Scientist: The target is the DUF6508 domain-containing protein from Lapidilactobacillus mulanensis: MMAKYESITKYIPLIENGNFGDWAPLKVDSDDVTQLPYVDYSDLIMDFLRDFYAYMMASAPFLRDYQVILAKYLGAGWNIDRLPNVDVTSANEELTLALIMTVLRADRFAEGTLLHFLKNGRILAWLKHLQELDVQK

The starting minibinder is: GMSPEERRYKLNTAFMELVIAAFPEHFKDPLKEAADDNFGEEFQERDMRVKKNPGKHPEYRVPMSAEKAKELAEEAEALLQ

Predicted complex (target, then binder):
Amino acid sequence: MMAKYESITKYIPLIENGNFGDWAPLKVDSDDVTQLPYVDYSDLIMDFLRDFYAYMMASAPFLRDYQVILAKYLGAGWNIDRLPNVDVTSANEELTLALIMTVLRADRFAEGTLLHFLKNGRILAWLKHLQELDVQK
Amino acid sequence: GMSPEERRYKLNTAFMELVIAAFPEHFKDPLKEAADDNFGEEFQERDMRVKKNPGKHPEYRVPMSAEKAKELAEEAEALLQ
Repeated sequence: MMAKYESITKYIPLIENGNFGDWAPLKVDSDDVTQLPYVDYSDLIMDFLRDFYAYMMASAPFLRDYQVILAKYLGAGWNIDRLPNVDVTSANEELTLALIMTVLRADRFAEGTLLHFLKNGRILAWLKHLQELDVQK
Repeated sequence: GMSPEERRYKLNTAFMELVIAAFPEHFKDPLKEAADDNFGEEFQERDMRVKKNPGKHPEYRVPMSAEKAKELAEEAEALLQ
């Protein structure tokens, strides 16, 4: 019997060791150009992203509607700052995956969101919950 | 109190909002693309490409003077208080 989420939950022990990435600071390149701050994500996190997107495309295409999913479970007024406090102990697969997807998407608009959610332990907790859901089936 | 890590993240978010507001033409196409995206294979490839080399991506290189960058950074700091 194959673990349903193995391609992404295999990252649990790797993420527990905590090498995610570092901020590159604001840098003025010339009189007219400024390099914005960004996160230089580690190869570990880049591998996790690739495998999560592959999992989403192959097995969880419903995640294209992750915003609708979050609104369903959290209400239309949810925002990124409320996500660390979501209690997932009774959450189903749909909500748990949508939380991860939301953080990945938010990082595109708010640099460092993914790094923050890696460091505050929420990505790890959500992956562990997927593993728990798999065992219970 | 916020931890130093949480403060850095929130400060950068406030800074980026001010930069986008100050340079709307620079961010017009990237923001529209991200907002309209159906989230498919092409988006995943773009996202991975940007994250792999963010410092070289045109989106991260703003036509912004040092004086303007300092002004917006100070404004972001004030907003966080």

All structures and binding outcomes here are computed predictions, not measurements.

Binder Tyr9, in helix 1, lies against target Gly112, Thr113 and His116 and hydrogen-bonds to Thr113. Does p.Tyr9Thr disrupt association with the target?

Colleague: Yes, predicted association is weakened, so the starting design remains the parent. Of those partners, threonine keeps only Gly112. It is probably too short to cover the surface that the ring spans.

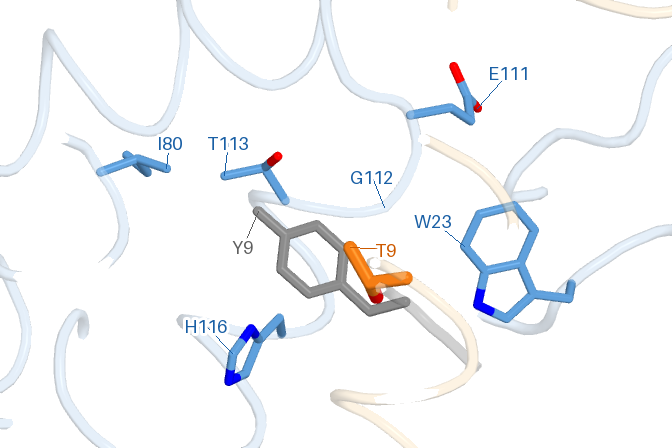
The p.Tyr9Thr site, with the old side chain gray, the new one orange, and target residues, including Gly112, Thr113 and His116, blue. Throughout, dashed lines are the polar contacts of just the one model drawn; the text follows the consensus of the predictions, so the two can differ.

Scientist: Binder Gly40, in a loop, grazes target Met57 and Arg64. What's the binding outcome of p.Gly40Gln?

Colleague: No meaningful shift is predicted, and the parent stays. Glutamine only brushes Arg64. Binder Phe39 loses its backbone hydrogen bond to that arginine while binder Asp47 gains a salt bridge to target Arg105, changes that may offset each other.

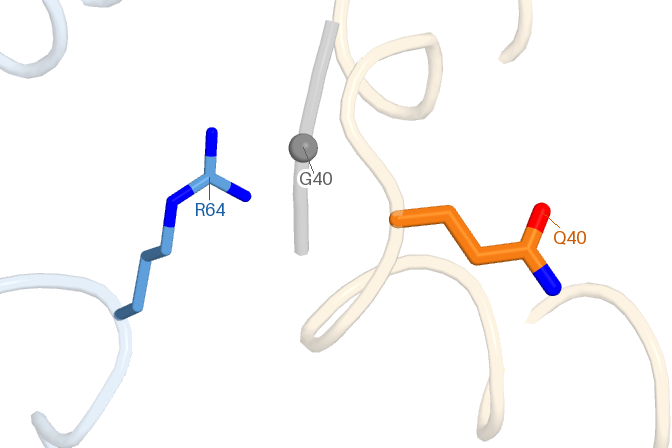
The p.Gly40Gln substitution beside target Arg64.

Scientist: Binder Ala66, in helix 4, rests against target Val28. Is p.Ala66Glu favourable or unfavourable for binding?

Colleague: Neither; it looks neutral in the prediction, so alanine stays. Glutamate meets the same valine, and its charge finds no apparent partner.

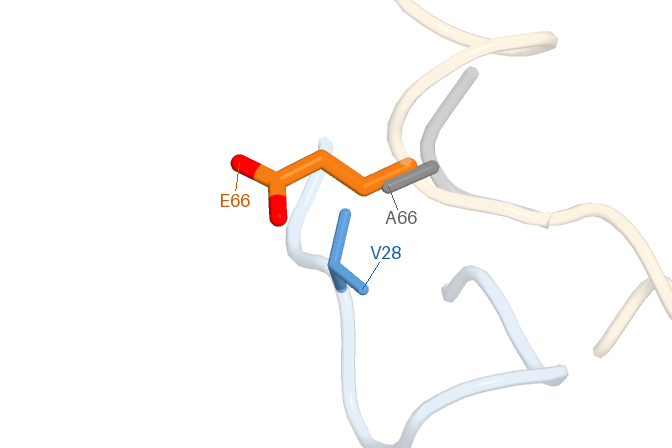
The p.Ala66Glu substitution beside target Val28.

Scientist: Binder Asp47, in helix 3, hydrogen-bonds to target Tyr53. Say whether p.Asp47Tyr raises binding.

Colleague: It does in the prediction, and this mutant becomes the parent. Tyrosine trades that bond for packing against target Arg108. Binder Phe43 and the backbone of binder Ala34 also engage Arg108, and binder Lys51 gains a salt bridge to target Glu111, though some other contacts lapse. Aromatic rings sit well against arginine's flat charged group, which may help organise this patch.

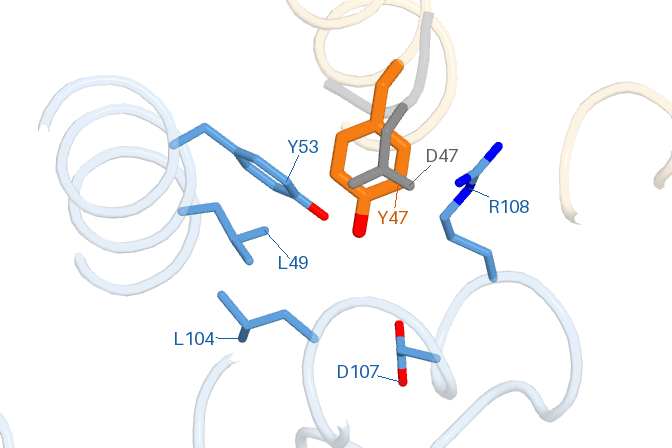
The p.Asp47Tyr substitution near target Tyr53, Asp107 and Arg108.

Scientist: Binder Met64, in a loop, touches target Thr34 and hydrogen-bonds through its backbone to target Asp32 and Thr34. Can you tell me how binding shifts, if at all, with p.Met64Ile?

Colleague: It shifts sharply downward in the prediction, so methionine stays. Isoleucine keeps those interactions and even adds a backbone pairing with Thr34, so the contacts don't explain the drop.

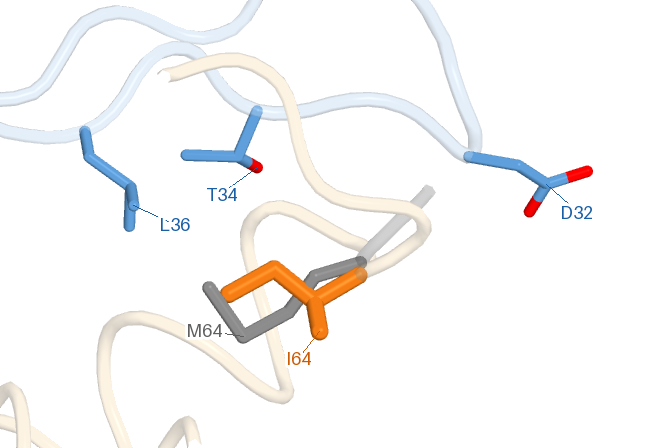
The p.Met64Ile substitution with target Asp32, Thr34 and Leu36.

Scientist: Binder Lys52, in helix 3, just reaches target Met46. Does p.Lys52Leu disrupt association?

Colleague: Yes, modelled association is weaker, and the parent stands. Leucine settles against Met46, and binder Glu59 gains a salt bridge to target Arg108. However, binder Ala34 and Phe43 lose that arginine, and binder Lys51 leaves target Tyr41. Those losses may outweigh the gains.

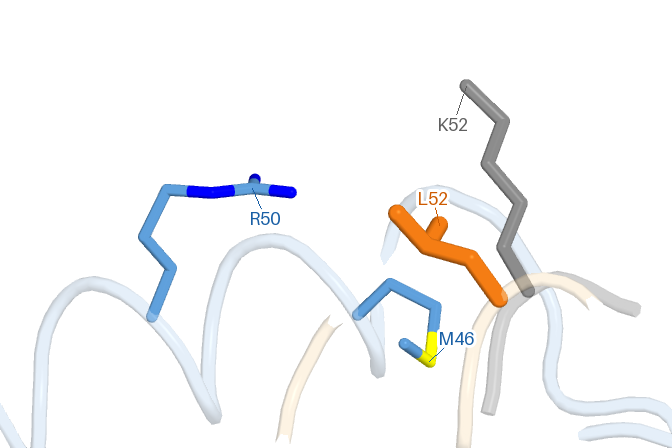
The p.Lys52Leu substitution near target Met46 and Arg50.

Scientist: Binder Ala35, in helix 2, touches target Phe109. What's the outcome of p.Ala35Met?

Colleague: No meaningful shift in predicted binding, so it isn't kept. Methionine makes no lasting contact with the target, which suggests that alanine's contact contributes little.

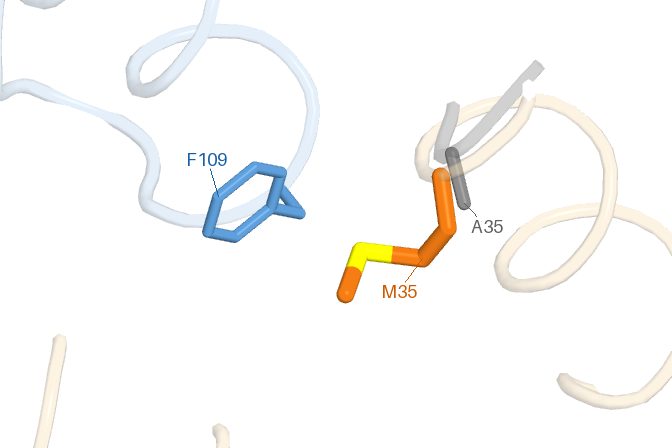
The p.Ala35Met substitution beside target Phe109.

Scientist: The backbone of binder Glu33, in helix 2, hydrogen-bonds to target Arg108. State whether p.Glu33Lys is favourable or unfavourable.

Colleague: Neither; the prediction is about level, and glutamate stays. Lysine has no consistent target partner. Several hydrogen bonds disappear, but binder Tyr9 gains packing with target Trp23, and binder Ala35 with target Arg108, perhaps compensating.

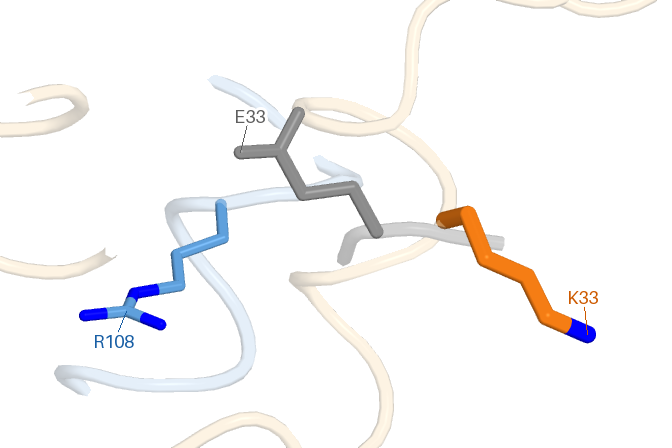
The p.Glu33Lys substitution beside target Arg108.

Scientist: Back to binder Met64, with its backbone bonds to target Asp32 and Thr34 and its packing against the latter. Does p.Met64Val raise binding?

Colleague: It doesn't; it lowers predicted binding greatly and is discarded. Valine keeps the backbone bonds but loses the Thr34 packing. Since isoleucine retains that packing and also fares badly, a likelier cause is their shared branching at the beta carbon, which restricts backbone shape.

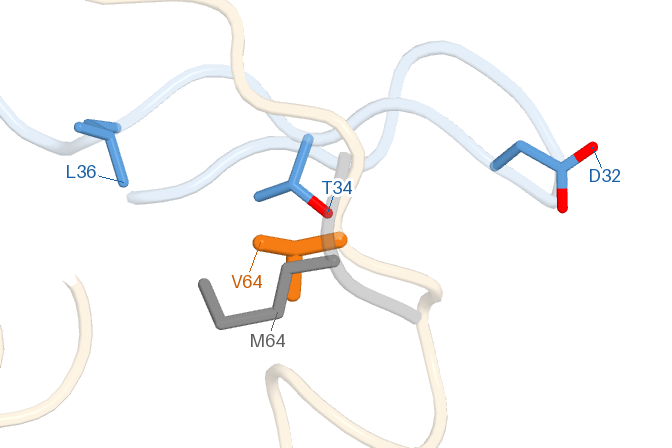
The p.Met64Val substitution with target Asp32, Thr34 and Leu36.

Scientist: Binder Lys51, in helix 3, lies along target Tyr41 and Met46 and forms salt bridges with target Asp107 and Glu111. How does binding shift, if at all, with p.Lys51Met?

Colleague: It shifts downward in the prediction, so lysine stays. Methionine preserves the packing but cannot form the salt bridges, and binder Ala34 loses its bond to target Arg108. This acidic patch seems to need the positive charge.

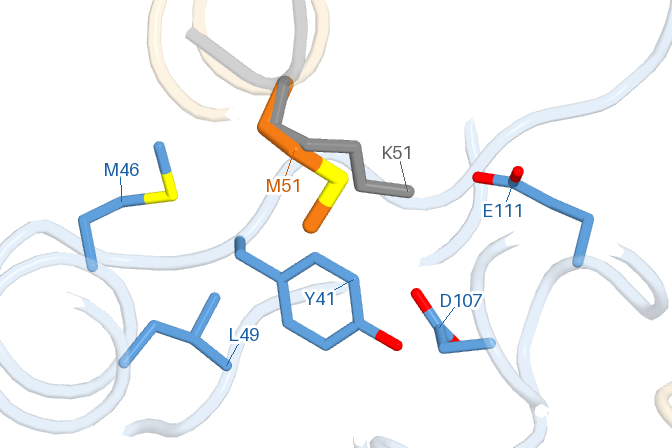
The p.Lys51Met substitution among target Tyr41, Met46, Asp107 and Glu111.

Scientist: Does p.Met64Thr, replacing the binder methionine held against target Asp32 and Thr34, disrupt association?

Colleague: Yes, predicted association is severely disrupted, and the parent is unchanged. This mutant cannot be placed reliably on the target, so its contacts are unknown. Threonine is also beta-branched, which fits the suspected backbone problem without proving it.

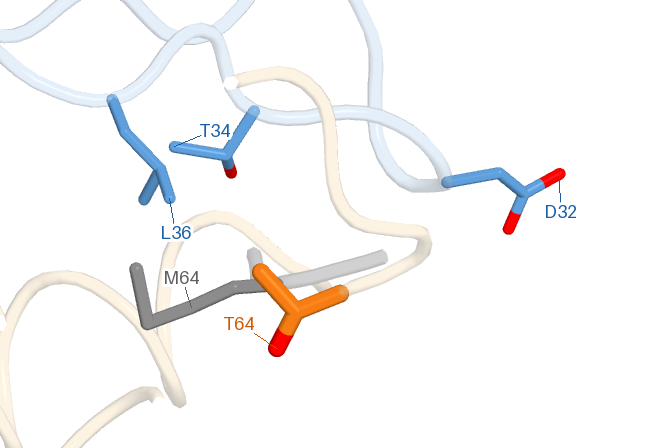
The p.Met64Thr substitution with target Asp32, Thr34 and Leu36.

Scientist: Binder Tyr9 covers target Gly112, Thr113 and His116, with a hydrogen bond to Thr113. What's the binding outcome of p.Tyr9Trp?

Colleague: A predicted improvement, and it joins p.Asp47Tyr in the parent. Tryptophan has the same partners and also bonds to Thr113, so no new contact explains the gain. Its broader ring may cover the patch more fully, consistent with the decline for small threonine.

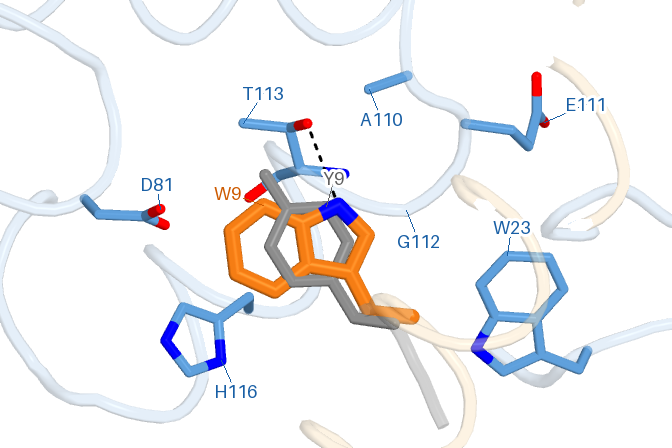
The p.Tyr9Trp substitution near target Trp23, Gly112, Thr113 and His116.

Scientist: In this parent, binder Met64 still engages target Asp32 and Thr34. Is p.Met64Ile favourable or unfavourable here?

Colleague: Unfavourable for predicted binding, so methionine stays again. Isoleucine preserves the local contacts, while binder Ala34 loses its backbone bonds to target Arg105 and Arg108. The branched residue might subtly alter how the whole binder sits.

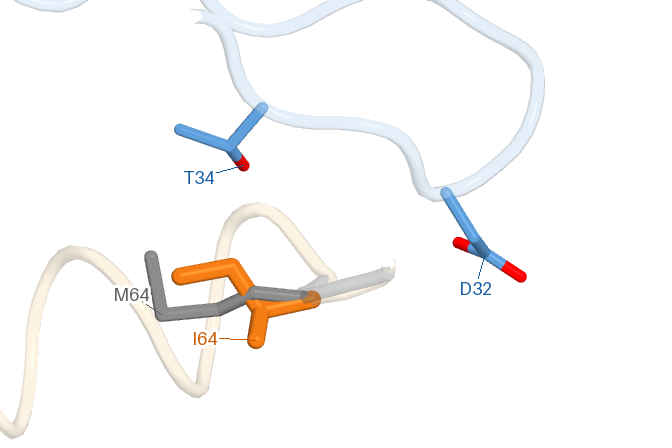
The p.Met64Ile substitution beside target Asp32 and Thr34.

Scientist: Binder Glu42, in helix 3, has no persistent contact with the target. Say whether p.Glu42Ser raises binding.

Colleague: It doesn't; it lowers computed binding and is dropped. Serine has no partner either. Binder Ala34 and Phe43 lose target Arg108, which pairs with binder Glu59 instead, and binder Asp36 loses its backbone bond to target Arg105. Serine is a poorer helix former and may unsettle this region.

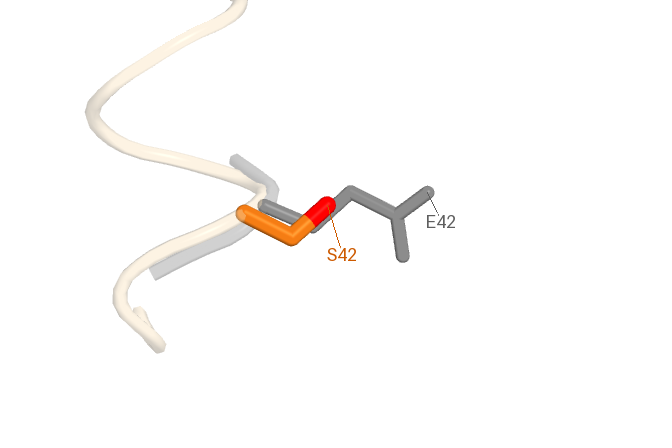
The p.Glu42Ser substitution, with no target residue near enough to draw.

Scientist: Binder Tyr60, in a loop, pairs backbones with target Leu36, leans on target Tyr38 and hydrogen-bonds to target Glu111. Could you tell me how binding shifts with p.Tyr60Trp?

Colleague: Downward, by prediction, so tyrosine stays. Tryptophan keeps the backbone pairing and touches all three residues, but the Glu111 hydrogen bond goes, as does the bond from binder Ala34 to target Arg105. Extra packing apparently cannot replace tyrosine's hydroxyl.

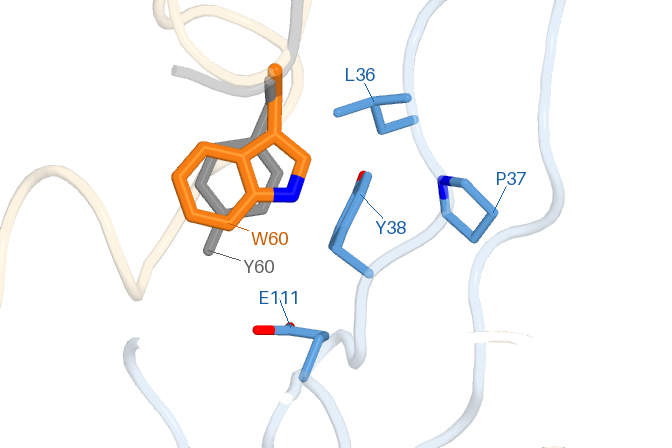
The p.Tyr60Trp substitution with target Leu36, Pro37, Tyr38 and Glu111.

Scientist: At that same binder tyrosine, next to target Leu36, Tyr38 and Glu111, does p.Tyr60Asn disrupt association?

Colleague: Yes, association is predicted to weaken, and the parent stands. Asparagine retains only the backbone pairing with Leu36. Although polar, it is probably too short to reach Glu111, and it has no ring to lay against Tyr38.

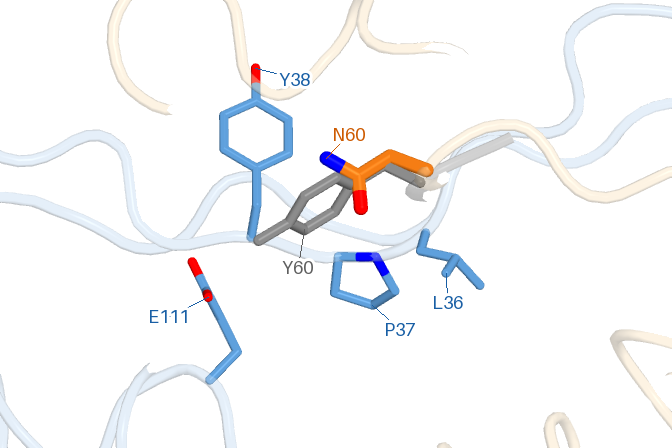
The p.Tyr60Asn substitution with target Leu36, Pro37, Tyr38 and Glu111.

Scientist: Binder Met16, in helix 1, sits against target Leu36. What's the outcome of p.Met16Lys?

Colleague: No meaningful shift in modelled binding, so methionine stays. Lysine only skims target Leu36, Arg108, Phe109 and Glu111. Binder Val19 and Leu31 pick up contacts with Leu36 and Phe109 respectively, possibly making up the difference.

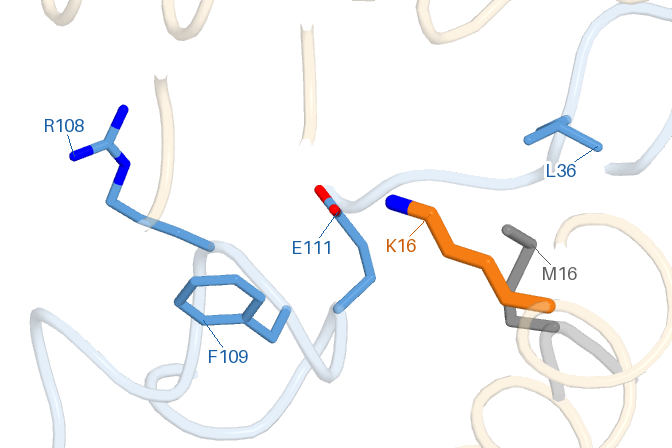
The p.Met16Lys substitution among target Leu36, Arg108, Phe109 and Glu111.

Scientist: Binder Lys10, in helix 1, forms a salt bridge with target Asp81. State whether p.Lys10Phe is favourable or unfavourable.

Colleague: Unfavourable in the prediction, so lysine stays. Phenylalanine makes only glancing contact with Asp81, and backbone bonds elsewhere rearrange. The likely cost is the lost charge pair, since a nonpolar ring offers little to a carboxylate.

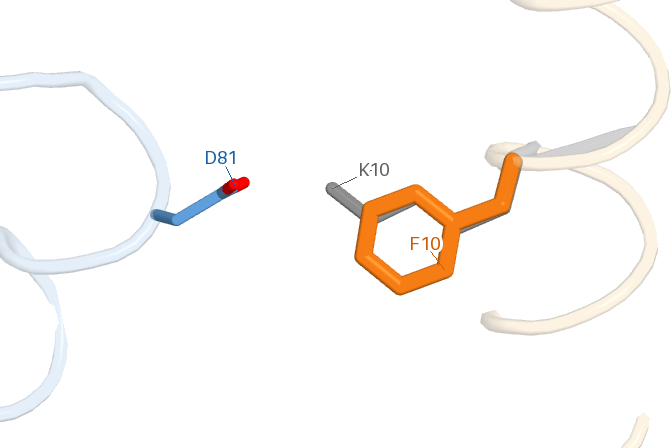
The p.Lys10Phe substitution beside target Asp81.

Scientist: Which design comes out best overall?

Colleague: The p.Tyr9Trp/p.Asp47Tyr mutant, which is predicted to bind far better than the start and has a confidently modelled interface.

Its sequence is: GMSPEERRWKLNTAFMELVIAAFPEHFKDPLKEAADDNFGEEFQERYMRVKKNPGKHPEYRVPMSAEKAKELAEEAEALLQ

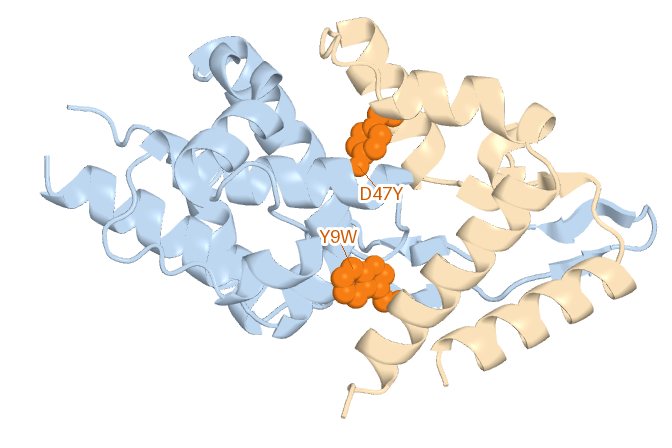
The whole final complex, with the target pale blue, the binder pale orange, and binder Trp9 and Tyr47 as orange spheres.

Scientist: What does this target want from a binder?

Colleague: The predictions favour aromatic side chains at binder positions 9 and 47: tryptophan over target Gly112, Thr113 and His116, and tyrosine against target Tyr53 and Arg108. Binder position 60 prefers tyrosine, apparently for both its ring against target Tyr38 and its hydrogen bond to target Glu111. Positive charge is favoured at binder Lys10, facing target Asp81, and binder Lys51, facing target Asp107 and Glu111.

Binder Tyr60, Val62 and Met64 pair their backbones with target Leu36, Thr34 and Asp32, and methionine beats every replacement tried at 64. The predictions argue against beta-branched residues there, a small residue at binder position 9, hydrophobic replacements for binder lysines 10, 51 and 52, and serine at binder position 42, even though it lies outside the interface. Binder positions 16, 33, 35, 40 and 66 each tolerate the one substitution tried, with no predicted gain.